Substitutions in a minibinder against a Ruminiclostridium cellobioparum tetratricopeptide repeat protein

The target was a tetratricopeptide repeat protein from Ruminiclostridium cellobioparum, possibly a single domain of it.

Target sequence: MSSDRPIVYYNYKQKCFPKDINKAIAYLTQSAEQKNEWADYQLGRLYLLGKAVPKNTEKAVAYLTKSAEQVNQFAQYILGKLYLLGKGIPKNKELAIKWLTLSAEW

Starting binder sequence: DEEDEKILNLFLTIFGNFLEEERKKAKSKGEAKKSMKKIKDMFPGDLDEILEELSIDPSEEIKKSVYKVQKEQYSFHKELANQ

Folding the sequences together gives this model.
């Protein structure tokens, strides 16, 4: 059974994935390389949740940090939450406060 | 713990700011529905999870702030239903 094209308008504005997760990751990766900080944010969430791909907190933090540095307030919020909870990374209240403070300034 | 209360206040500020910004953006039922879906996707019970992790009894000031944020979310929802 052939794979279908990704639904471009659907991927960014609604929480959904194409039928082929590998094509969705390739599409998001290409968008992130074109400096789309929302693509970095979505990739970070994808690896953090671990539903469509195996969970990889290290990759999730890398993508979320890149998005947060581009002033994506949601990535900043999630990074702060991750450093507070310590799920897959060491807890760090100081970094949690740093990223949450930046997110709150929005 | 003083740091824990600071962290909770930051989360309440972020959540409140996000609700206010989404309320300003939502000028129609279509836009408001998108905003509510985005809010539910981003913050599905985050406050409860954070309170559990911090293991603190919030001060009365923090409890009032939590109630205010929840009330603003409810008012936003009700305003959309009345348009």
């Amino acid at each position: 059974m052939s794979s279908d094209r990704p639904i471009v308008y659907y991927n960014y504005k609604q929480k959904c994935f194409p039928k082929d997760i590998n094509k969705a990751i390739a599409y998001l990766t290409q968008s992130a390389e074109q400096k789309n900080e929302w693509a970095d944010y979505q990739l970070g969430r994808l690896y953090l949740l671990g539903k469509a791909v195996p969970k990889n907190t290290e990759k999730a933090v890398a993508y979320l940090t890149k998005s947060a540095e581009q002033v994506n307030q949601f990535a900043q919020y999630i990074l702060g939450k991750l450093y507070l909870l310590g799920k897959g990374i060491p807890k760090n209240k100081e970094l949690a406060i740093k990223w949450l403070t930046l997110s709150a300034e929005w | 713990d003083e740091e824990d209360e600071k962290i909770l206040n930051l989360f309440l500020t972020i959540f409140g700011n996000f609700l206010e910004e989404e309320r300003k953006k939502a000028k129609s039922k279509g836009e408001a529905k998108k905003s509510m879906k985005k809010i539910k996707d981003m913050f599905p019970g985050d406050l409860d999870e954070i309170l559990e992790e911090l293991s603190i009894d919030p001060s009365e000031e923090i409890k009032k702030s939590v109630y205010k944020v929840q009330k603003e979310q409810y008012s936003f929802h009700k305003e959309l239903a009345n348009q």

All structures and effects on binding described here were computed, and are presumably reasonable estimates rather than measurements.

(1) The first mutant combined Lys6→Phe in binder helix 1 with Phe43→Lys in helix 2. The starting design could not be placed reliably on the target, so neither old residue had assignable contacts. The predicted call was reduced binding. The mutant's placement was also uncertain, leaving no structural explanation, and the starting design remained the running best.

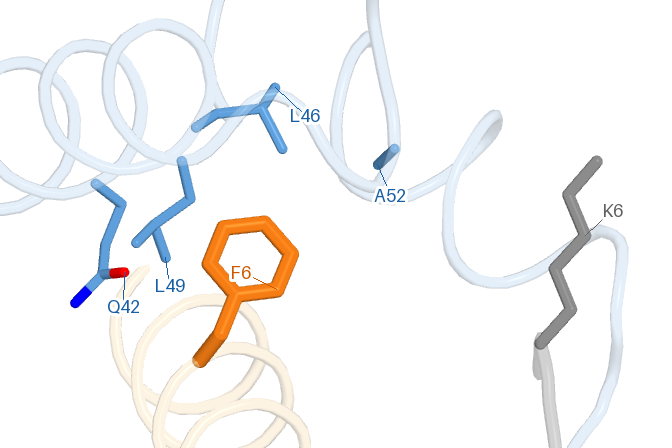
Lys6→Phe with the old binder superposed on the mutant's pose, near target Gln42, Leu46, Leu49 and Ala52; in close-ups the old side chain is gray, the new one orange and target residues blue. Here and below, any dashes link polar atoms that lie close in one sampled model; only those that persist from model to model count as bonds in the text.

(2) Phe18→Glu in helix 1 was paired with Phe43→Trp, again at positions without known contacts. The complex was predicted to form less readily, and the pair was dropped. No dependable binding mode emerged. Both mutants so far had replaced Phe43, but neither had tested it alone.

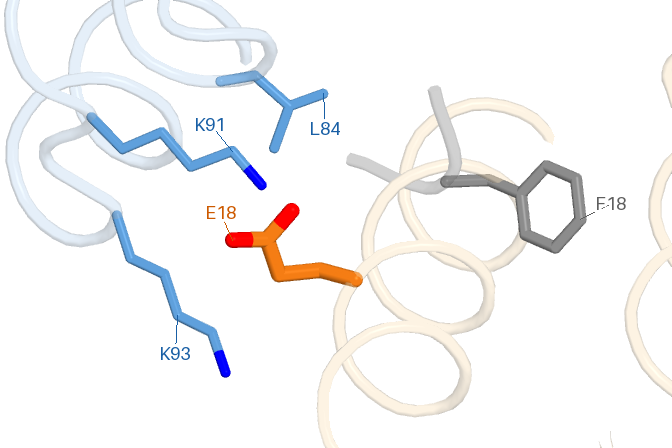
Phe18→Glu in superposed binders, with target Leu84, Lys91 and Lys93.

(3) Lys34→Asp and Glu53→Ala altered two helix 2 residues whose contacts were likewise undefined. The computed binding call was a gain, and this mutant became the running best. The binder now had a defined position, with Ala53 grazing target Leu85 and Asp34 making no consistent contact. A small nonpolar side chain may have suited the leucine surface better than a carboxylate, although the two substitutions were not separated.

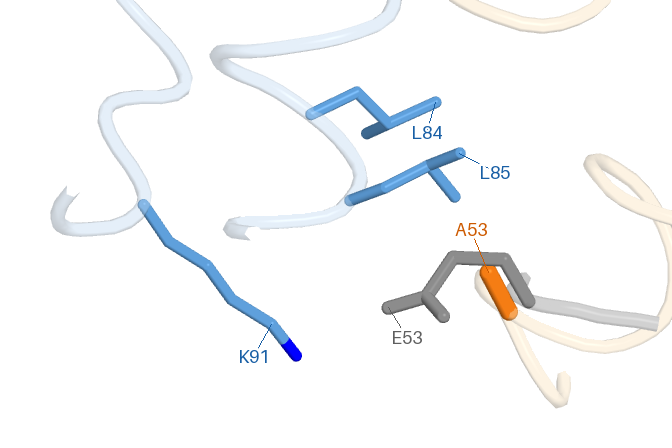
Glu53→Ala with target Leu84, Leu85 and Lys91.

(4) Ser59→Asp in a binder loop and Gln73→Thr in binder helix 3 replaced residues that did not regularly touch the target. Binding was predicted to be reduced, and neither was kept. The binder's placement became uncertain again, which the contacts did not explain. Threonine favors helices less than glutamine does, so an effect on the binder's own fold was possible.

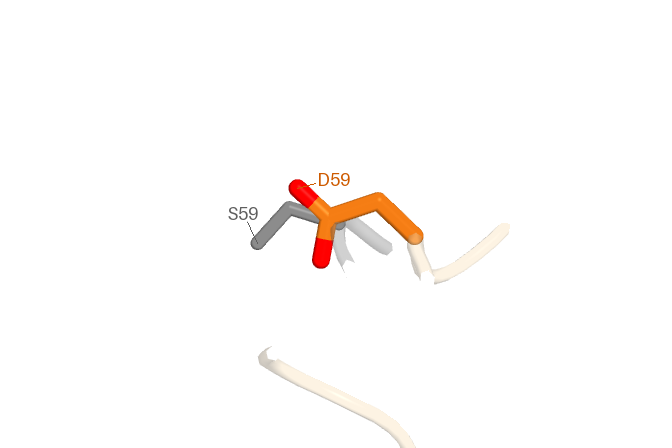
Ser59→Asp in superposed binders, with no target residue close enough to be drawn.

(5) Phe11→Val was combined with Lys37→Arg. Phe11, in helix 1, lay against target Tyr77, Lys81, Leu84 and Leu100, whereas Lys37, in helix 2, had no stable partner. The complex was predicted to form about as readily as before, and the running best was unchanged. Val11 kept Tyr77 and Leu100 but lost the other two, and Arg37 gained nothing. The full reach of the phenyl ring therefore seemed dispensable.

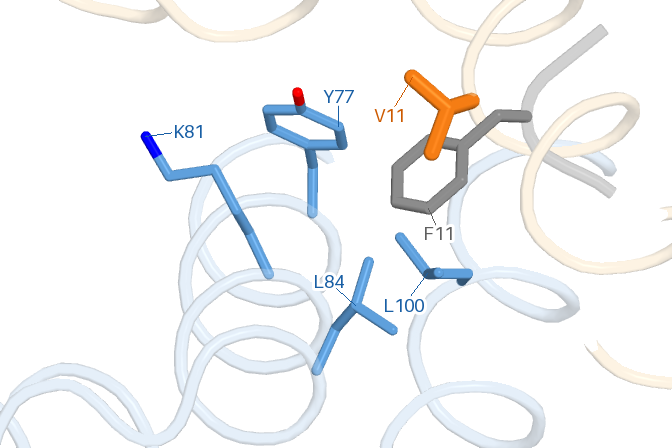
Phe11→Val with target Tyr77, Lys81, Leu84 and Leu100.

(6) Lys6→Leu replaced a residue that brushed target Ile97, and Asp41→Glu lengthened a helix 2 side chain with no regular target contact. The computed binding call was a large loss, and the pair was discarded. The mutant could not be positioned with confidence. Leucine might have been expected to suit a neighboring isoleucine, and the old contacts offered little to account for so large an effect.

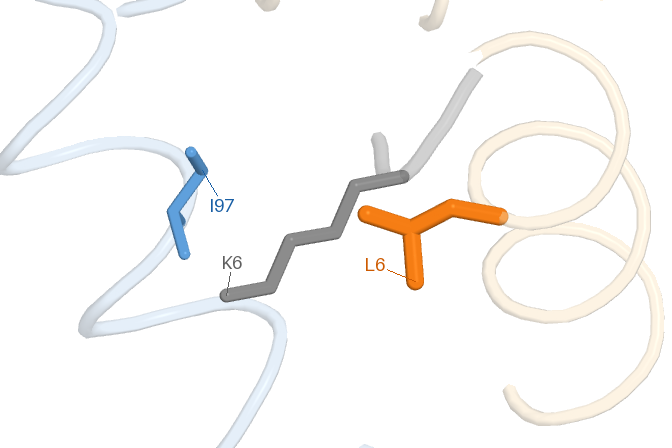
Lys6→Leu in superposed binders, with target Ile97.

(7) Glu3→Leu and Glu49→Arg removed two acidic side chains. Glu3, early in helix 1, lightly touched target Lys93 and Ile97, while Glu49, in helix 2, rested on Leu85 and formed a salt bridge with Lys87. The predicted call was reduced binding, so the running best stood. No reliable arrangement of the complex remained. Reversing a charge beside target lysines plausibly turned attraction into repulsion, though Leu3 may also have contributed.

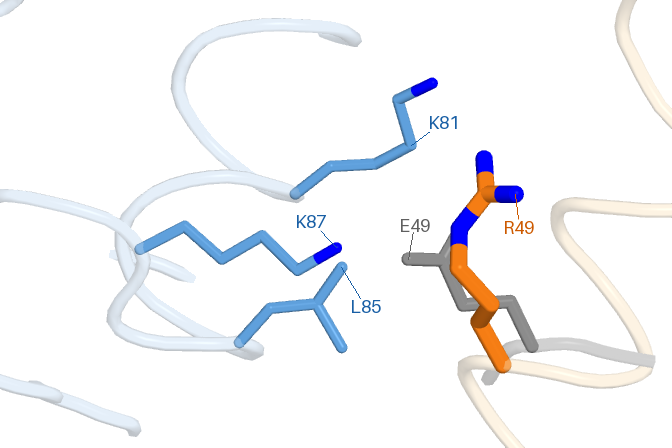
Glu49→Arg with target Lys81, Leu85 and Lys87.

(8) Asp1→Glu was made together with Ile14→Asn. The N-terminal Asp1 was ion-paired with target Lys93, and Ile14, in helix 1, sat among Tyr77, Leu100, Ser103 and Ala104. The complex was predicted to form much less readily, and the mutant was set aside. Its position on the target was unresolved. Because Glu1 preserved the charge, the likelier cause was the polar amide of Asn14 at a largely hydrophobic site.

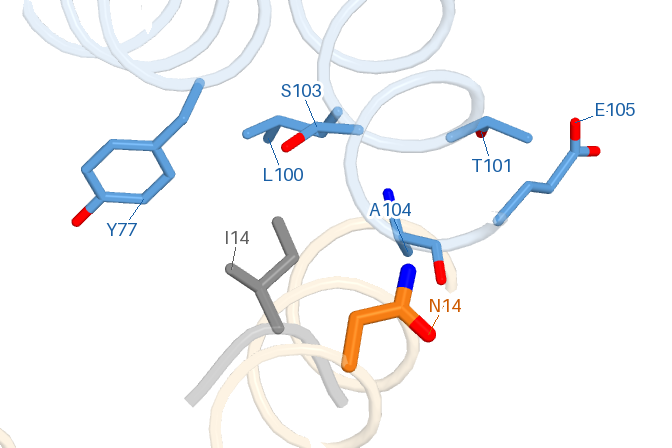
Ile14→Asn in superposed binders, with target Tyr77, Leu100, Ser103 and Ala104 among the residues drawn.

(9) Glu3→Leu was tried again, now with Ile7→Phe. Both binder residues met target Lys93 and Ile97, Glu3 only marginally, and Ile7 also pressed against Leu84. The computed binding call was a large loss, and neither substitution was retained. The model gave no trustworthy placement. A rigid ring may have fitted poorly in the space occupied by isoleucine, while Leu3 again removed a negative charge near Lys93.

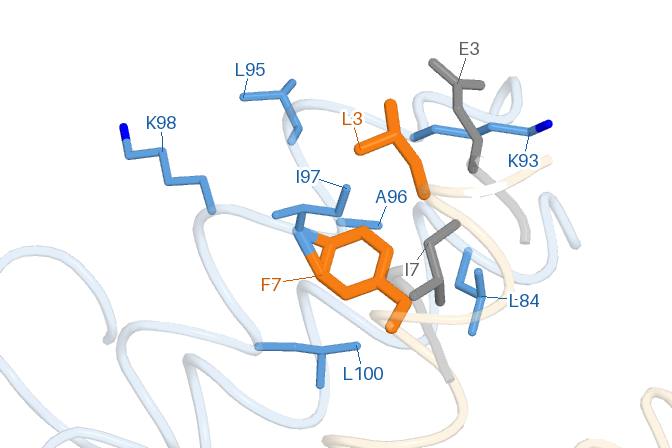
Ile7→Phe and Glu3→Leu, with target Leu84, Lys93, Ile97 and Leu100 among the residues drawn.

(10) Ile7→Leu exchanged the residue against target Leu84, Lys93 and Ile97 for its isomer, and Asp41→Leu changed one without a consistent contact. Predicted binding was reduced, and the running best was kept. The binding mode was once more undefined. Together with mutant 9, this suggested that position 7 depended on isoleucine's β-branched shape as well as its hydrophobicity. However, both mutants that replaced Asp41 had also fared poorly, so that position could not be excluded.

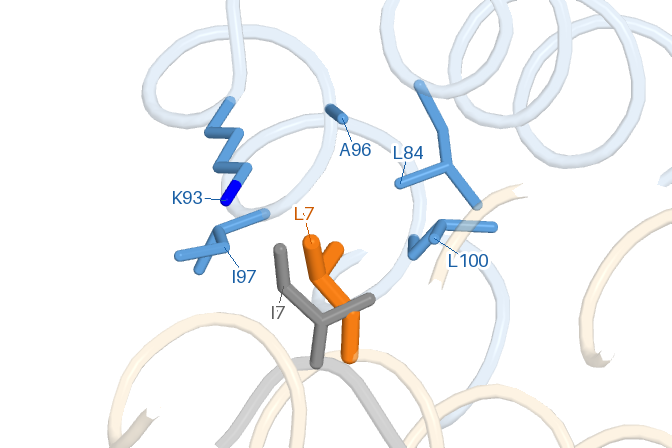
Ile7→Leu with target Leu84, Lys93, Ala96, Ile97 and Leu100.

(11) Met42→Gln and Gly45→Lys both fell in helix 2, where Met42 lay against target Phe74 and Gly45 had no steady partner. The complex was predicted to form more readily, making this the running best. Neither new residue touched the target consistently, but the binder shifted: its Phe18 gained target Gln73, while its Phe11 lost Lys81, Leu84 and Leu100. These contacts did not clearly explain the result. Replacing glycine may have steadied the helix.

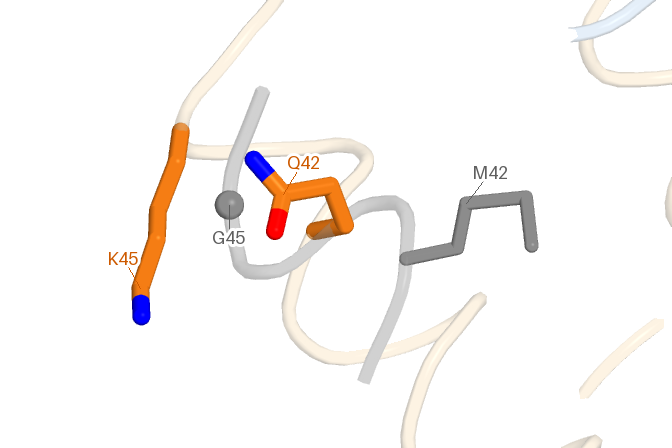
Met42→Gln and Gly45→Lys in superposed binders, with no target residue close enough to be drawn.

(12) Glu22→Phe in helix 1 was combined with Glu72→Lys in helix 3. Neither glutamate had engaged the target in a sustained way. The computed binding call was a gain, and both were carried into the new running best. The binder moved again, and Phe22 settled against target Ile7 and Phe74, while Lys72 remained unengaged. The ring probably extended the hydrophobic interface, although its contribution was not isolated.

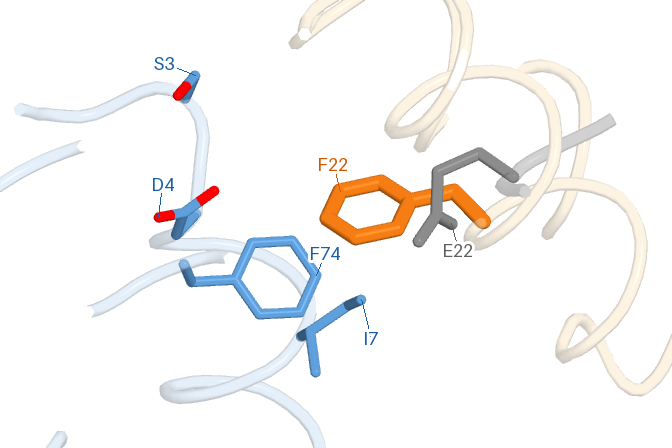
Glu22→Phe in superposed binders, with target Ser3, Asp4, Ile7 and Phe74.

(13) Glu21→Ile was paired with His77→Gln. Glu21, in helix 1, skimmed target Gln73, Phe74 and Trp106, and binder His77, in helix 3, made no regular contact. The predicted call was reduced binding, and the pair was not adopted. Ile21 nevertheless sat more firmly against all three target residues, and Gln77 found no partner. The contacts thus did not account for the outcome, which may have reflected the loss of His77 within the binder.

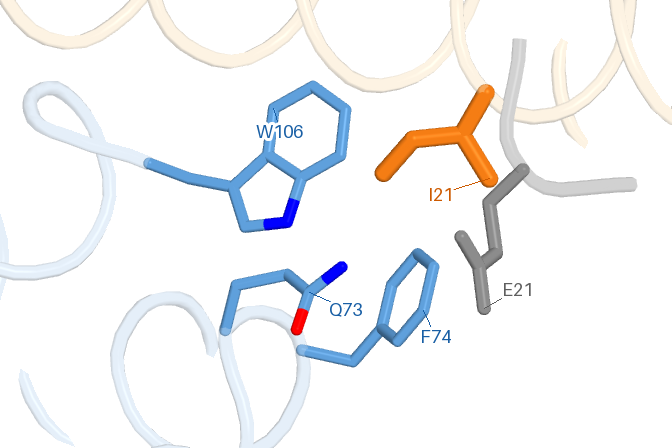
Glu21→Ile with target Gln73, Phe74 and Trp106.

(14) Leu10→Arg and Phe22→Met changed two hydrophobic residues of helix 1. Leu10 rested on target Leu100 and Thr101, and Phe22 on target Ile7 and Phe74. The complex was predicted to form much less readily, and the running best stood. The mutant could no longer be located reliably on the target. Forcing a charge against Leu100 was probably costly, and exchanging a ring for a flexible chain may have added to the penalty.

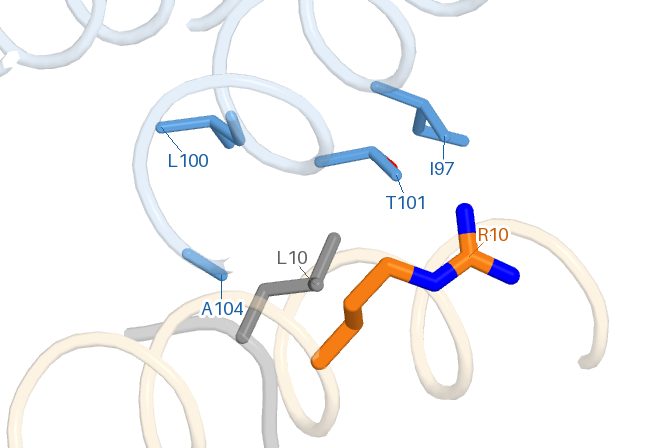
Leu10→Arg in superposed binders, with target Ile97, Leu100, Thr101 and Ala104.

(15) Asn17→Leu replaced a helix 1 residue that hydrogen-bonded to the backbone of target Ala104, and Lys27→Thr replaced a loop residue with no stable contact. The computed binding call was a loss, and both were dropped. Leu17 still touched Ala104, but its side chain could not form a hydrogen bond, and Thr27 added no contact. Nonpolar packing was apparently a poor exchange for the polar interaction, if the loop substitution was neutral.

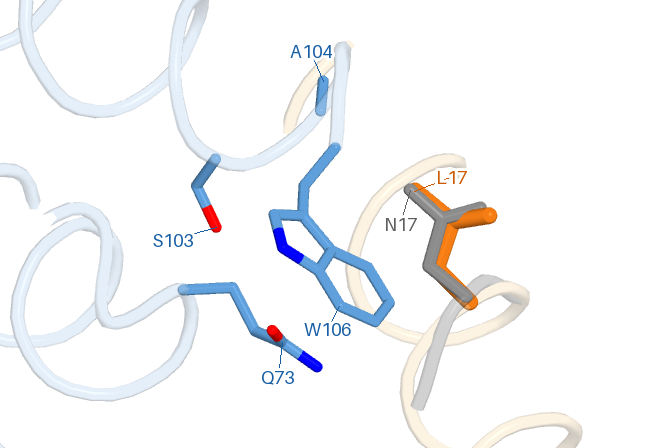
Asn17→Leu with target Gln73, Ser103, Ala104 and Trp106.

(16) Glu3→Tyr and Ile14→Tyr introduced two aromatic side chains into helix 1. Glu3 by now lay against target Ile97, and Ile14 still occupied the site formed by Tyr77, Leu100, Ser103 and Ala104. Binding was predicted to be greatly reduced, so the mutant was discarded. No dependable placement was found. Tyrosine was probably too bulky at position 14, and, taken with the asparagine of mutant 8, this pointed to a need for a compact aliphatic residue. Tyr3 may have shared responsibility.

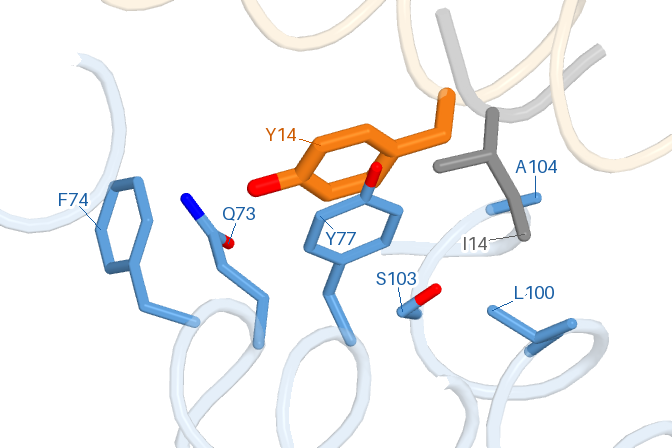
Ile14→Tyr, with target Tyr77, Leu100, Ser103 and Ala104 among the residues drawn.

(17) Asp4→Trp was combined with Gln42→Ser. Asp4, in helix 1, formed a salt bridge with target Lys93, and binder Gln42 had come to touch target Ser2. The complex was predicted to form much less readily, and neither change was kept. Neither new side chain held a target contact. The binder also shifted, separating its Ile7 from Lys93 and breaking a salt bridge between its Glu49 and target Lys81. Losing the Asp4 charge pair may have unsettled this part of the interface, though Ser42 was not tested separately.

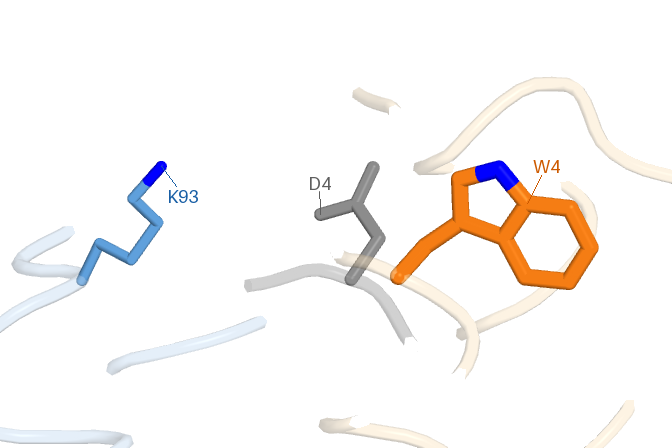
Asp4→Trp with target Lys93.

(18) Lys6→Ile altered a residue now lying against target Ile97, and Glu21→Thr altered one at the fringe of Gln73, Phe74 and Trp106. The computed binding call was a loss, leaving the running best in place. Thr21 hydrogen-bonded to Gln73 and contacted Phe74, but Ile6 no longer engaged the target. Any benefit at position 21 may have been outweighed at position 6, where lysine's long, flexible chain had reached Ile97.

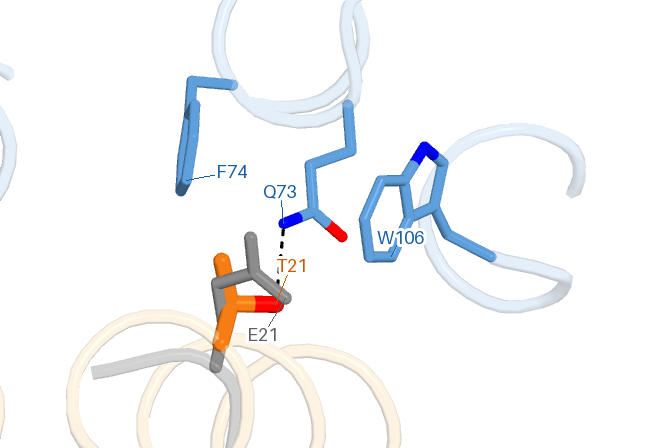
Glu21→Thr with target Gln73, Phe74 and Trp106.

(19) Glu21→Ile was revisited, this time with Ser35→Ala. Glu21 still made only glancing contact with target Gln73, Phe74 and Trp106, and Ser35, in helix 2, had no consistent partner. The predicted call was enhanced binding, and this mutant became the running best. After a shift of the binder, Ile21 lay against Gln73 and Phe74, while Ala35 made no lasting contact. Isoleucine plausibly suited the aromatic surface, and alanine may have stabilized its helix. Since mutant 13 had carried Ile21 on the same background with the opposite result, the accompanying substitution appeared to matter, and Ile21 could not be credited alone.

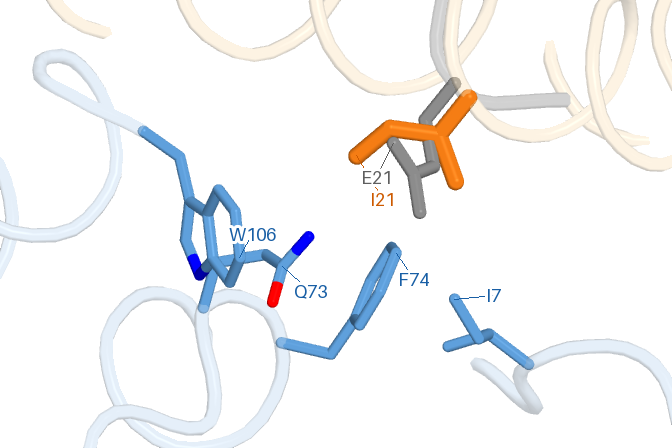
Glu21→Ile with target Ile7, Gln73, Phe74 and Trp106.

Mutant 19 was the best design overall. It carried Glu21→Ile, Glu22→Phe, Lys34→Asp, Ser35→Ala, Met42→Gln, Gly45→Lys, Glu53→Ala and Glu72→Lys. It was predicted to bind far better than the starting design, and its interface was modelled with confidence.

Final binder sequence: DEEDEKILNLFLTIFGNFLEIFRKKAKSKGEAKDAMKKIKDQFPKDLDEILEALSIDPSEEIKKSVYKVQKKQYSFHKELANQ

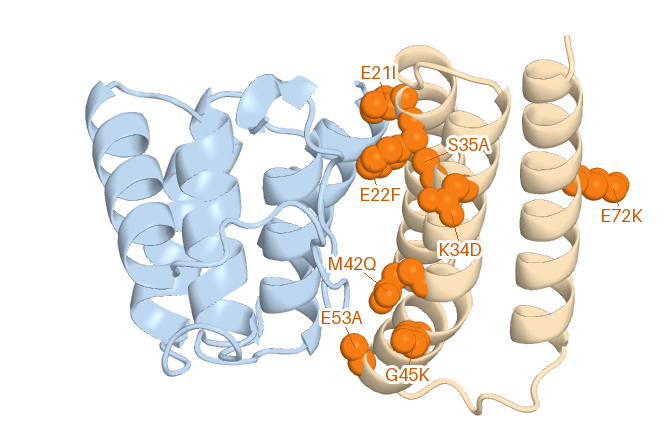
The whole final complex, with the target in pale blue, the binder in pale orange and side chains that differ from the start as orange spheres.

The predictions favored a binder whose first helix presented a hydrophobic stripe to the target. Binder Ile7 met target Leu84, Lys93 and Ile97; Leu10 met Leu100 and Thr101; and Ile14 met Tyr77, Leu100, Ser103 and Ala104. These positions appeared to need aliphatic side chains of closely matched shape. Phe11, against Tyr77, seemed more forgiving, having tolerated valine in an earlier design. Farther along, large nonpolar residues covered an aromatic patch: Phe18 on target Gln73, Phe74 and Tyr77, Ile21 on Gln73 and Phe74, and Phe22 on Tyr9 and Phe74. Helix 2 added Ile39 against target Tyr9, and Ile50 and the small Ala53 against Leu84.

Around this core, the predictions favored acidic residues facing the target's lysines, with binder Asp1 and Asp4 paired to Lys93, and Asp46 and Glu49 to Lys81. Hydrogen bonds joined binder Asn17 to the backbone of target Ala104, Asp46 to Tyr77, and the backbone of Ala53 to Lys91. Binder Glu3 and Lys6 flanked target Ile97, and no mutant that replaced either was predicted to bind better.

Because every mutant carried two substitutions, the cautions for individual positions remained inferences. The predictions disfavored polar or charged residues at binder positions 10 and 14, aromatic bulk at 7 and 14, and even leucine at 7. They also weighed against removing or reversing the negative charges at 4 and 49, giving up the hydrogen bond at 17, and placing hydrophobic residues at 3 and 6.